Q: The target is a bacterial secretion system C-terminal sorting domain-containing protein, possibly just one domain of it, and the binder is an antibody Fv.

Target sequence: MSGIKVYPNPAQTQFTVTGITENSNITVTDMMGKVVYQTTSTTANQIQINATNWAKGLYIVQVKGNQSSTALKIIKK

Starting heavy and light chains: VH: EVQLVESGGGLVQPGGSLRLSCAASGFTLYKYFLHWVRQAPGKGLEWLGEILPRFGFTDYADSVKGRFTISADTSKNTAYLQMNSLRAEDTAVYYCARSDIEDDEEPMDYWGQGTLVTVSS VL: DIQMTQSPSSLSASVGDRVTITCRASQDVDDDLAWYQQKPGKAPKLLIYSADTLESGVPSRFSGSGSGTDFTLTISSLQPEDFATYYCQQIDSTYITFGQGTKVEIK

Co-folded model of the target and the binder:
Amino acid sequence: MSGIKVYPNPAQTQFTVTGITENSNITVTDMMGKVVYQTTSTTANQIQINATNWAKGLYIVQVKGNQSSTALKIIKK
Amino acid sequence: EVQLVESGGGLVQPGGSLRLSCAASGFTLYKYFLHWVRQAPGKGLEWLGEILPRFGFTDYADSVKGRFTISADTSKNTAYLQMNSLRAEDTAVYYCARSDIEDDEEPMDYWGQGTLVTVSS
Amino acid sequence: DIQMTQSPSSLSASVGDRVTITCRASQDVDDDLAWYQQKPGKAPKLLIYSADTLESGVPSRFSGSGSGTDFTLTISSLQPEDFATYYCQQIDSTYITFGQGTKVEIK
Repeated sequence: MSGIKVYPNPAQTQFTVTGITENSNITVTDMMGKVVYQTTSTTANQIQINATNWAKGLYIVQVKGNQSSTALKIIKK
Repeated sequence: EVQLVESGGGLVQPGGSLRLSCAASGFTLYKYFLHWVRQAPGKGLEWLGEILPRFGFTDYADSVKGRFTISADTSKNTAYLQMNSLRAEDTAVYYCARSDIEDDEEPMDYWGQGTLVTVSS
Repeated sequence: DIQMTQSPSSLSASVGDRVTITCRASQDVDDDLAWYQQKPGKAPKLLIYSADTLESGVPSRFSGSGSGTDFTLTISSLQPEDFATYYCQQIDSTYITFGQGTKVEIK
């Protein structure tokens, strides 16, 4: 569907969202529904996210642009 | 009691389309992973994809990406598998299964009994 | 994708036998491995998760072991109801994959 990817997955301290081709809102949410990261990417085709203080577990990365919406799962170890 | 019931299987010609349903009861589908897994006659299990409705998350195996779409109607507690451009090799029993999200990468603890899809001229 | 290879593909055994089935992952999956039992015409049933933890209601004659890439399912004393096909499943990656299955038949 899209070229948006996250790596490394699993992540320890940080991960990168790549393949961003339009202005996008990026939100990362834990399984309780808590937003742990939120920003807008305006010109970057990738963004590095610091996860150092996140609890271990599963997170959803949502990348929403004008023409597309992508959700990816990432594991914090 | 947790239950999953697949329906919508049947005979379809190559190139055709079919929509399967997975009706859930005894739990709220919204909060769980719901998977589709198929098994061709005499063959093993093949994971097709998953949905996590709360977060709008779907993912697909490469073998079906672009042809199959997973969706959910949480008001009906039901997930769907839309299958397009069907081929003979898509002939299989199709299962839905759930997994919990509270632990990392939970296995599939409840399965439906399956619905047969036959793709034949 | 992580490929899961089971061995053997099939085996014949008698009631009371100790049965061992192996599963090898193409990459390290830590302990993110499950085992399923499937009888003909039925859906798979979860037996073991996290490599070595029995699902509720599963008889204690079933046990799992291993981590990383090499995993084993053991049935300590085979019972008539244990004749089935067994599948391993890795759940450590973005895509979920199953082993090809091991059929346990009556001798």

What is the site like?

A: The target's strands offer a largely nonpolar surface of Thr29, Leu58, Ile60, Ala71, Leu72 and Ile75, along with Gln62 and Lys73. Its loops add Asn9, Met31, Met32 and Lys77, among others. Numbering is sequential along each chain, and antibody residues are marked heavy or light. All structures and outcomes here are computed, with no measured affinity behind them.

Q: Each candidate is compared with the parent, the best design so far. If the parent acquires heavy Glu50 to Tyr, which way does binding move?

A: Sharply downward, the prediction says. Heavy Glu50, in CDR-H2, forms a salt bridge with target Lys73. Tyrosine is bulkier and uncharged, and the candidate has no reliable docking arrangement. Losing the lysine's charge partner is a likely cause, so the glutamate stays.

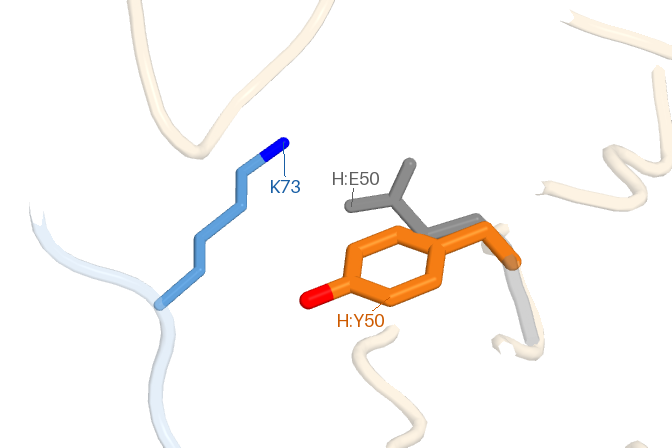
Heavy Glu50 to Tyr is overlaid on the parent's pose near target Lys73, with the old side chain gray, the new one orange and the target blue. Dashes in these pictures mark polar contacts in a single prediction; the text counts only contacts that most of the models share.

Q: Should heavy Phe33 to Tyr with light Ser93 to Ile go into the affinity-maturation round?

A: No; the pair seems to undermine predicted binding badly. Heavy Phe33, in CDR-H1, rests against target Leu58, whereas the tyrosine meets Lys73 instead. Light Ser93, in CDR-L3, has no consistent contact, and the isoleucine reaches target Ile75. The added hydroxyl may suit the leucine's nonpolar surroundings poorly, but either replacement could be responsible.

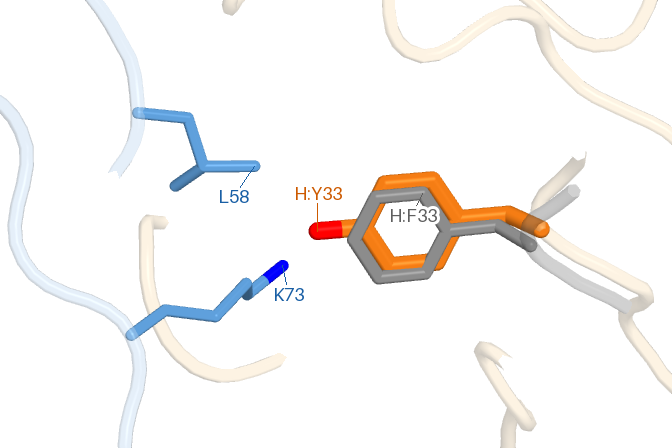
Heavy Phe33 to Tyr is shown with target Leu58 and Lys73.

Q: Consider the statement that heavy Phe33 to Tyr with heavy Phe55 to Ser would impair recognition. Is it true?

A: True; modelled recognition is severely impaired. Heavy Phe55, in CDR-H2, covers target Thr29, Met31 and Ile60, with a backbone hydrogen bond linking it to Gln62. A small, polar serine could hardly cover that surface. The candidate cannot be placed with confidence, though the tyrosine at heavy 33 may share the blame.

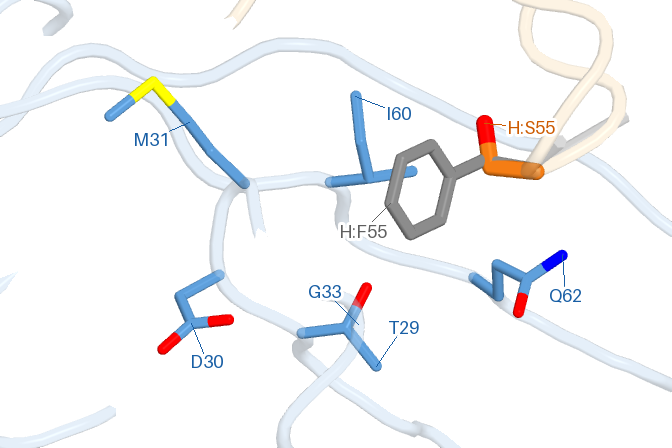
Heavy Phe55 to Ser is shown with target residues including Thr29, Met31, Ile60 and Gln62.

Q: Is binding lower or higher after heavy Phe57 to Ile?

A: Lower, by prediction. Both side chains at this CDR-H2 position lie against target Ile60, Ala71, Leu72 and Lys73. With isoleucine, light Thr94 gains contact with Lys73, but heavy Phe55 loses both Thr29 and its hydrogen bond to Gln62. A flat ring at heavy 57 may seat the loop better than a branched chain does.

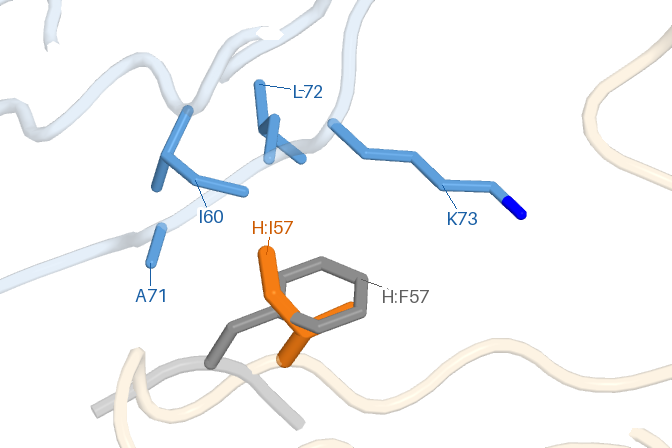
Heavy Phe57 to Ile is shown with target Ile60, Ala71, Leu72 and Lys73.

Q: If we make heavy Leu52 to Phe and heavy Gly56 to His, do we lose affinity?

A: Yes, predicted affinity falls. In CDR-H2, heavy Leu52 only grazes target Met31 and Ile60, while phenylalanine presses against Met31. Histidine at heavy 56 skims target Ala71, as glycine does. Heavy Phe33 also picks up Met31, and heavy Glu106 picks up Leu58. These added contacts don't explain the decline, and the parent is retained.

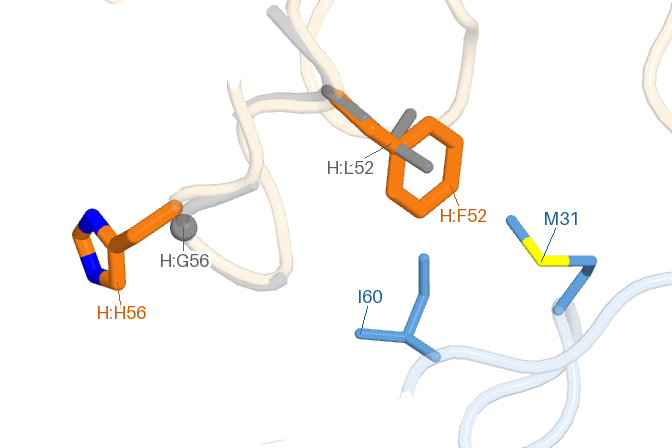
Heavy Leu52 to Phe and heavy Gly56 to His are shown with target Met31 and Ile60.

Q: Suppose the parent acquires heavy Phe57 to Tyr and heavy Glu106 to Gln. Where does binding go?

A: Upward, most likely, by the prediction. Tyrosine preserves the ring's contacts with target Ile60, Ala71, Leu72 and Lys73 while adding a hydroxyl. Heavy Glu106, in CDR-H3, has no lasting contact, but glutamine settles against target Leu58. A neutral amide may be easier to hold beside a leucine than a charge is. The credit cannot be divided, and both replacements enter the new parent.

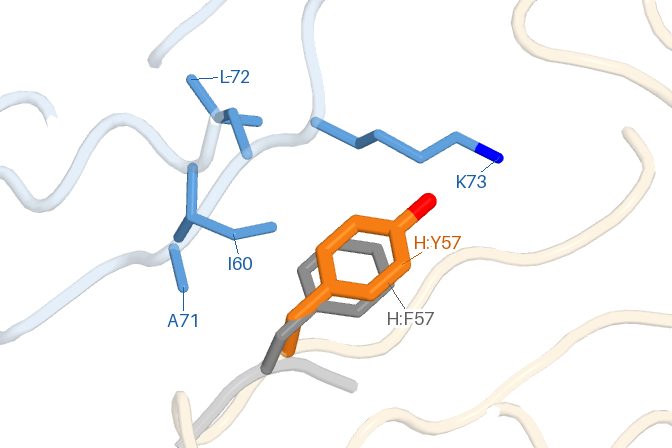
Heavy Phe57 to Tyr is shown with target Ile60, Ala71, Leu72 and Lys73.

Q: Do heavy Arg54 to Tyr and heavy Tyr57 to Trp belong in the maturation round?

A: No; together they are predicted to weaken binding greatly. In this parent, heavy Arg54 of CDR-H2 brushes target Met31, Met32 and Gly33, and its replacement holds no steady contact. Tryptophan at heavy 57 keeps Ile60 and Lys73 but trades Ala71 and Leu72 for Leu58, and the antibody docks differently. The larger ring may not fit the original arrangement, though its effect isn't isolated.

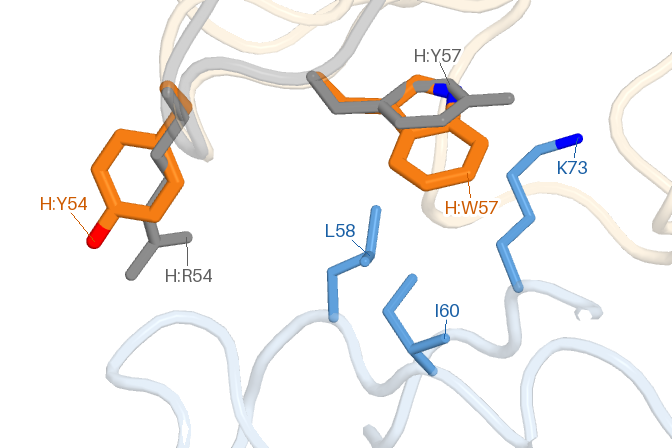
Heavy Tyr57 to Trp and heavy Arg54 to Tyr are shown with target Leu58, Ile60 and Lys73, the parent overlaid on the new pose.

Q: True or false: light Thr94 to Ser would impair recognition?

A: False; predicted recognition stays steady. This CDR-L3 threonine lightly touches target Asn9 and Lys73, and serine does likewise while also grazing Ile75. The missing methyl group seems to matter little at the rim. With no clear gain, the parent keeps threonine.

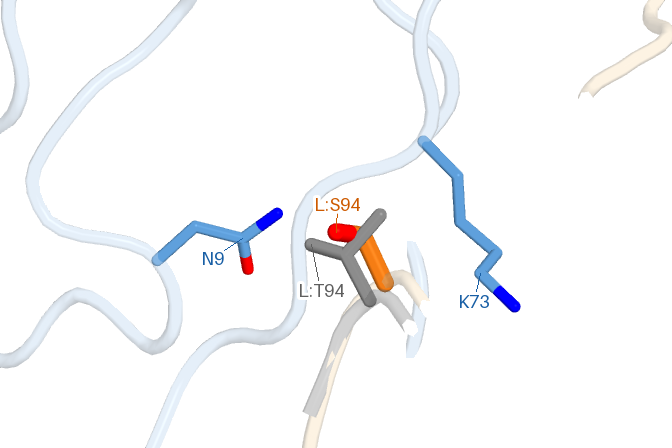
Light Thr94 to Ser is shown with target Asn9 and Lys73.

Q: Does heavy Gly56 to Ser leave binding lower or higher?

A: Neither; computed binding is essentially the same. Both residues make only glancing contact with target Ala71. The loop apparently accepts a small side chain here without benefiting, so glycine remains.

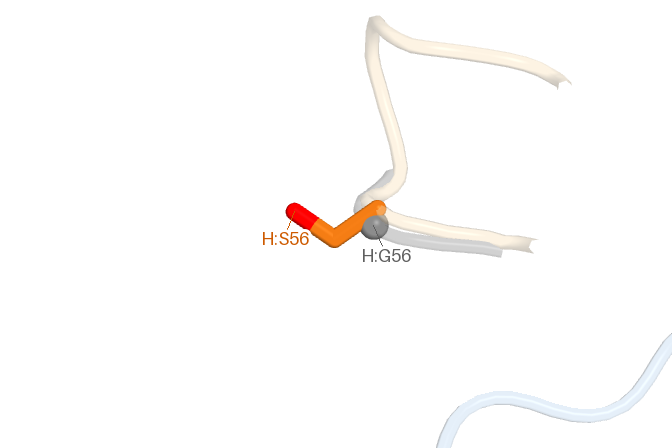
Heavy Gly56 to Ser is shown with no target residue near enough to draw.

Q: Do we lose affinity with heavy Arg54 to Asn and heavy Phe55 to Leu?

A: Yes, expected affinity falls steeply. Asparagine retains only a faint touch on target Met31, giving up Met32 and Gly33. Leucine keeps Ile60 but loses Thr29 and the hydrogen bond to Gln62, and heavy Gln106 leaves Leu58. Being nonpolar may not be enough at heavy 55 without the ring's breadth, although the arginine's loss could also contribute.

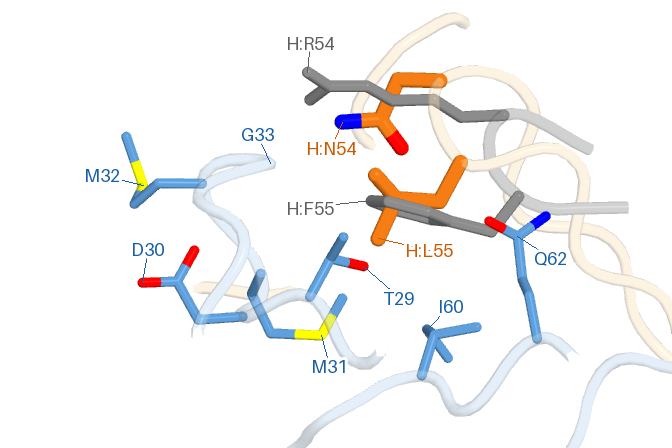
Heavy Phe55 to Leu and heavy Arg54 to Asn are shown with target residues including Thr29, Met31, Met32, Ile60 and Gln62.

Q: Imagine the parent with light Ser93 to Ala. In which direction does binding move?

A: Probably nowhere; the prediction is flat. Serine skims target Ile75, and alanine skims Asn9 and Lys73 as well. The hydroxyl appears dispensable, but removing it offers no clear advantage and the parent stands.

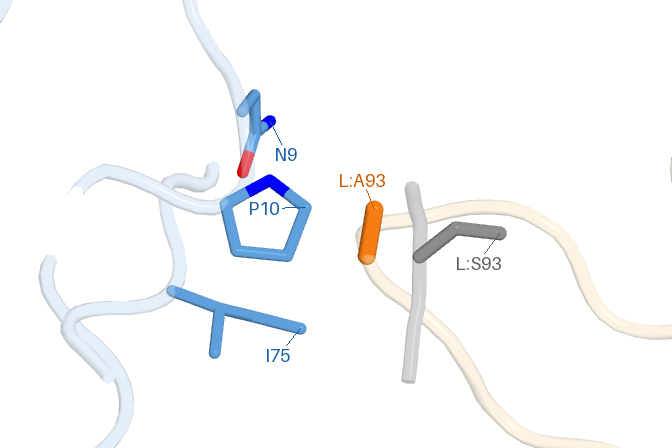
Light Ser93 to Ala is shown with target Asn9, Pro10 and Ile75.

Q: Should the maturation round include heavy Glu50 to Tyr with light Asp30 to Tyr?

A: No; modelled binding suffers heavily. Heavy Glu50 pairs with target Lys73, and light Asp30, in CDR-L1, pairs with target Lys56 in this parent. The tyrosines remove both charges, and no trustworthy pose emerges. The heavy replacement does that by itself in the starting design, so this says little about light Asp30.

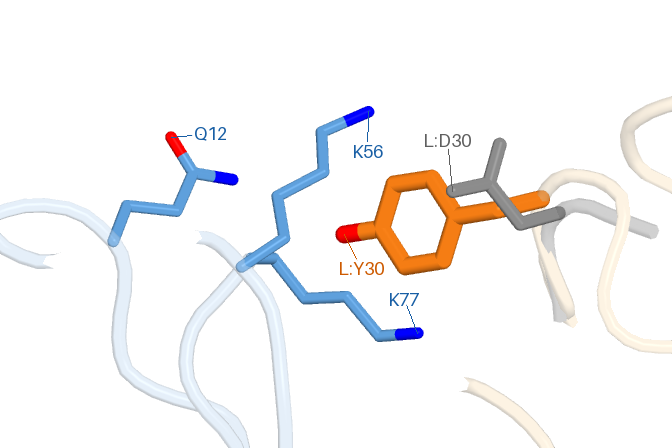
Light Asp30 to Tyr is shown with target Gln12, Lys56 and Lys77.

Q: Is it true that heavy Tyr57 to Phe with light Ile96 to Leu would impair recognition?

A: True, predicted recognition is impaired. Phenylalanine meets the same target residues as tyrosine, and neither residue at light 96, in CDR-L3, steadily contacts the target. Heavy Arg54 even gains a hydrogen bond to the backbone of target Met32. The contacts leave the drop unexplained. It fits a benefit from the tyrosine hydroxyl, but an indirect cost from leucine is also possible.

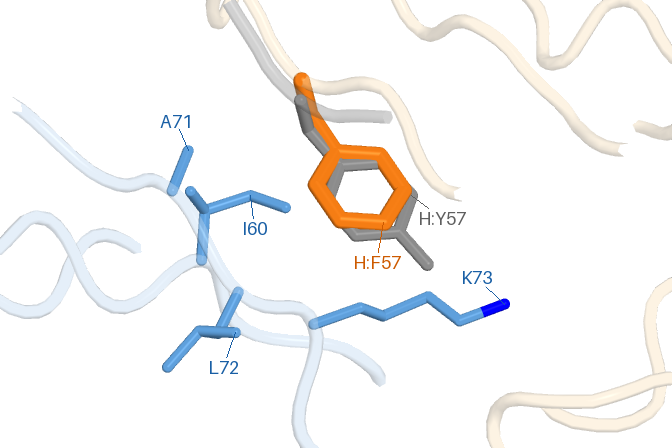
Heavy Tyr57 to Phe is shown with target Ile60, Ala71, Leu72 and Lys73.

Q: After heavy Ile101 to Pro, is binding lower or higher?

A: Higher, as computed. Proline keeps this CDR-H3 position against target Met31, and neighbouring heavy Glu102 gains contact with Met32. Proline restricts the backbone, which may hold the loop in a shape that suits these methionines. This candidate becomes the parent.

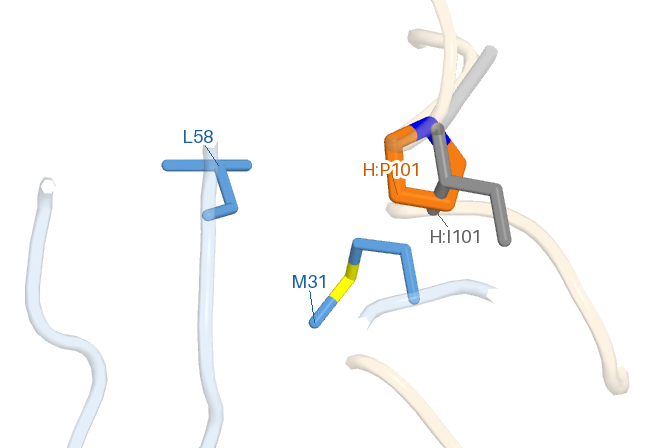
Heavy Ile101 to Pro is shown with target Met31 and Leu58.

Q: If we make heavy Phe55 to Ile and heavy Pro101 to Trp, is affinity lost?

A: Yes, predicted affinity drops a long way. Isoleucine keeps target Ile60 but loses Thr29 and the Gln62 hydrogen bond. Tryptophan still meets Met31, yet the pose shifts. Heavy Arg54 gains Met32, while heavy Leu52 leaves Ile60, heavy Glu102 leaves Met32 and heavy Gln106 leaves Leu58. The lost ring at heavy 55, the extra bulk at heavy 101, or both may unseat the loops, so neither is kept.

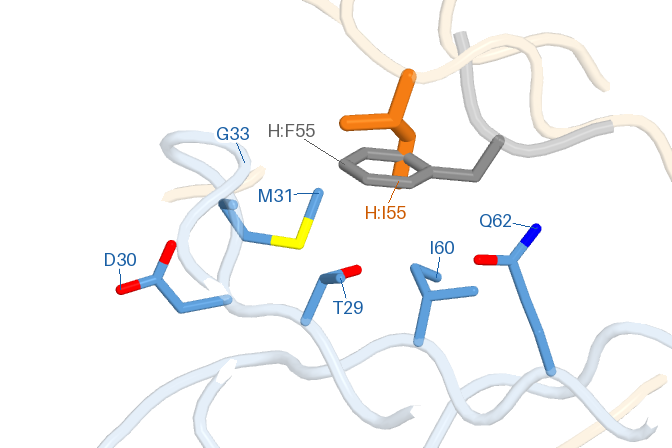
Heavy Phe55 to Ile is shown with target residues including Thr29, Met31, Ile60 and Gln62.

Q: Which design comes out best overall?

A: The one carrying heavy Phe57 to Tyr, heavy Ile101 to Pro and heavy Glu106 to Gln. It is predicted to bind far better than the start, with a confidently modelled interface.

Final sequences: VH: EVQLVESGGGLVQPGGSLRLSCAASGFTLYKYFLHWVRQAPGKGLEWLGEILPRFGYTDYADSVKGRFTISADTSKNTAYLQMNSLRAEDTAVYYCARSDPEDDEQPMDYWGQGTLVTVSS VL: DIQMTQSPSSLSASVGDRVTITCRASQDVDDDLAWYQQKPGKAPKLLIYSADTLESGVPSRFSGSGSGTDFTLTISSLQPEDFATYYCQQIDSTYITFGQGTKVEIK

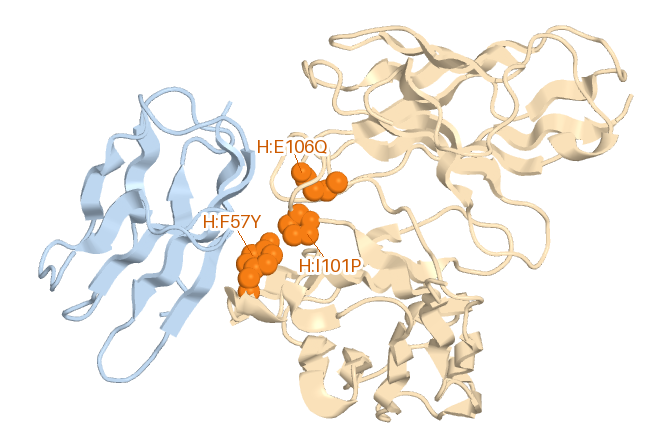
The final complex shows the target in pale blue, the antibody in pale orange and the side chains that differ from the start as orange spheres.

Q: What does this target want from a binder?

A: The predictions favor acidic partners for its lysines. Heavy Glu50 at target Lys73 has the clearest support, and light Asp30, Asp32 and Asp92 all pair with target Lys77 in the final model.

They also favor single aromatic rings across the strands: heavy Phe33 at Leu58 and Lys73, heavy Phe55 at Thr29 and Ile60, and heavy Tyr57 over Ile60, Ala71, Leu72 and Lys73. Heavy Leu52 adds nonpolar contact with Met31 and Ile60. In CDR-H3, they prefer compact Pro101 at Met31, with Glu102 reaching both methionines and neutral Gln106 beside Leu58. Small replacements at heavy 56, light 93 and light 94 make little difference.

They argue against tyrosine at heavy 50 and isoleucine at heavy 57. Replacing heavy Phe55 or Arg54, or putting tyrosine at heavy 33 or tryptophan at heavy 57 or 101, also looks risky, though that evidence comes only from paired replacements.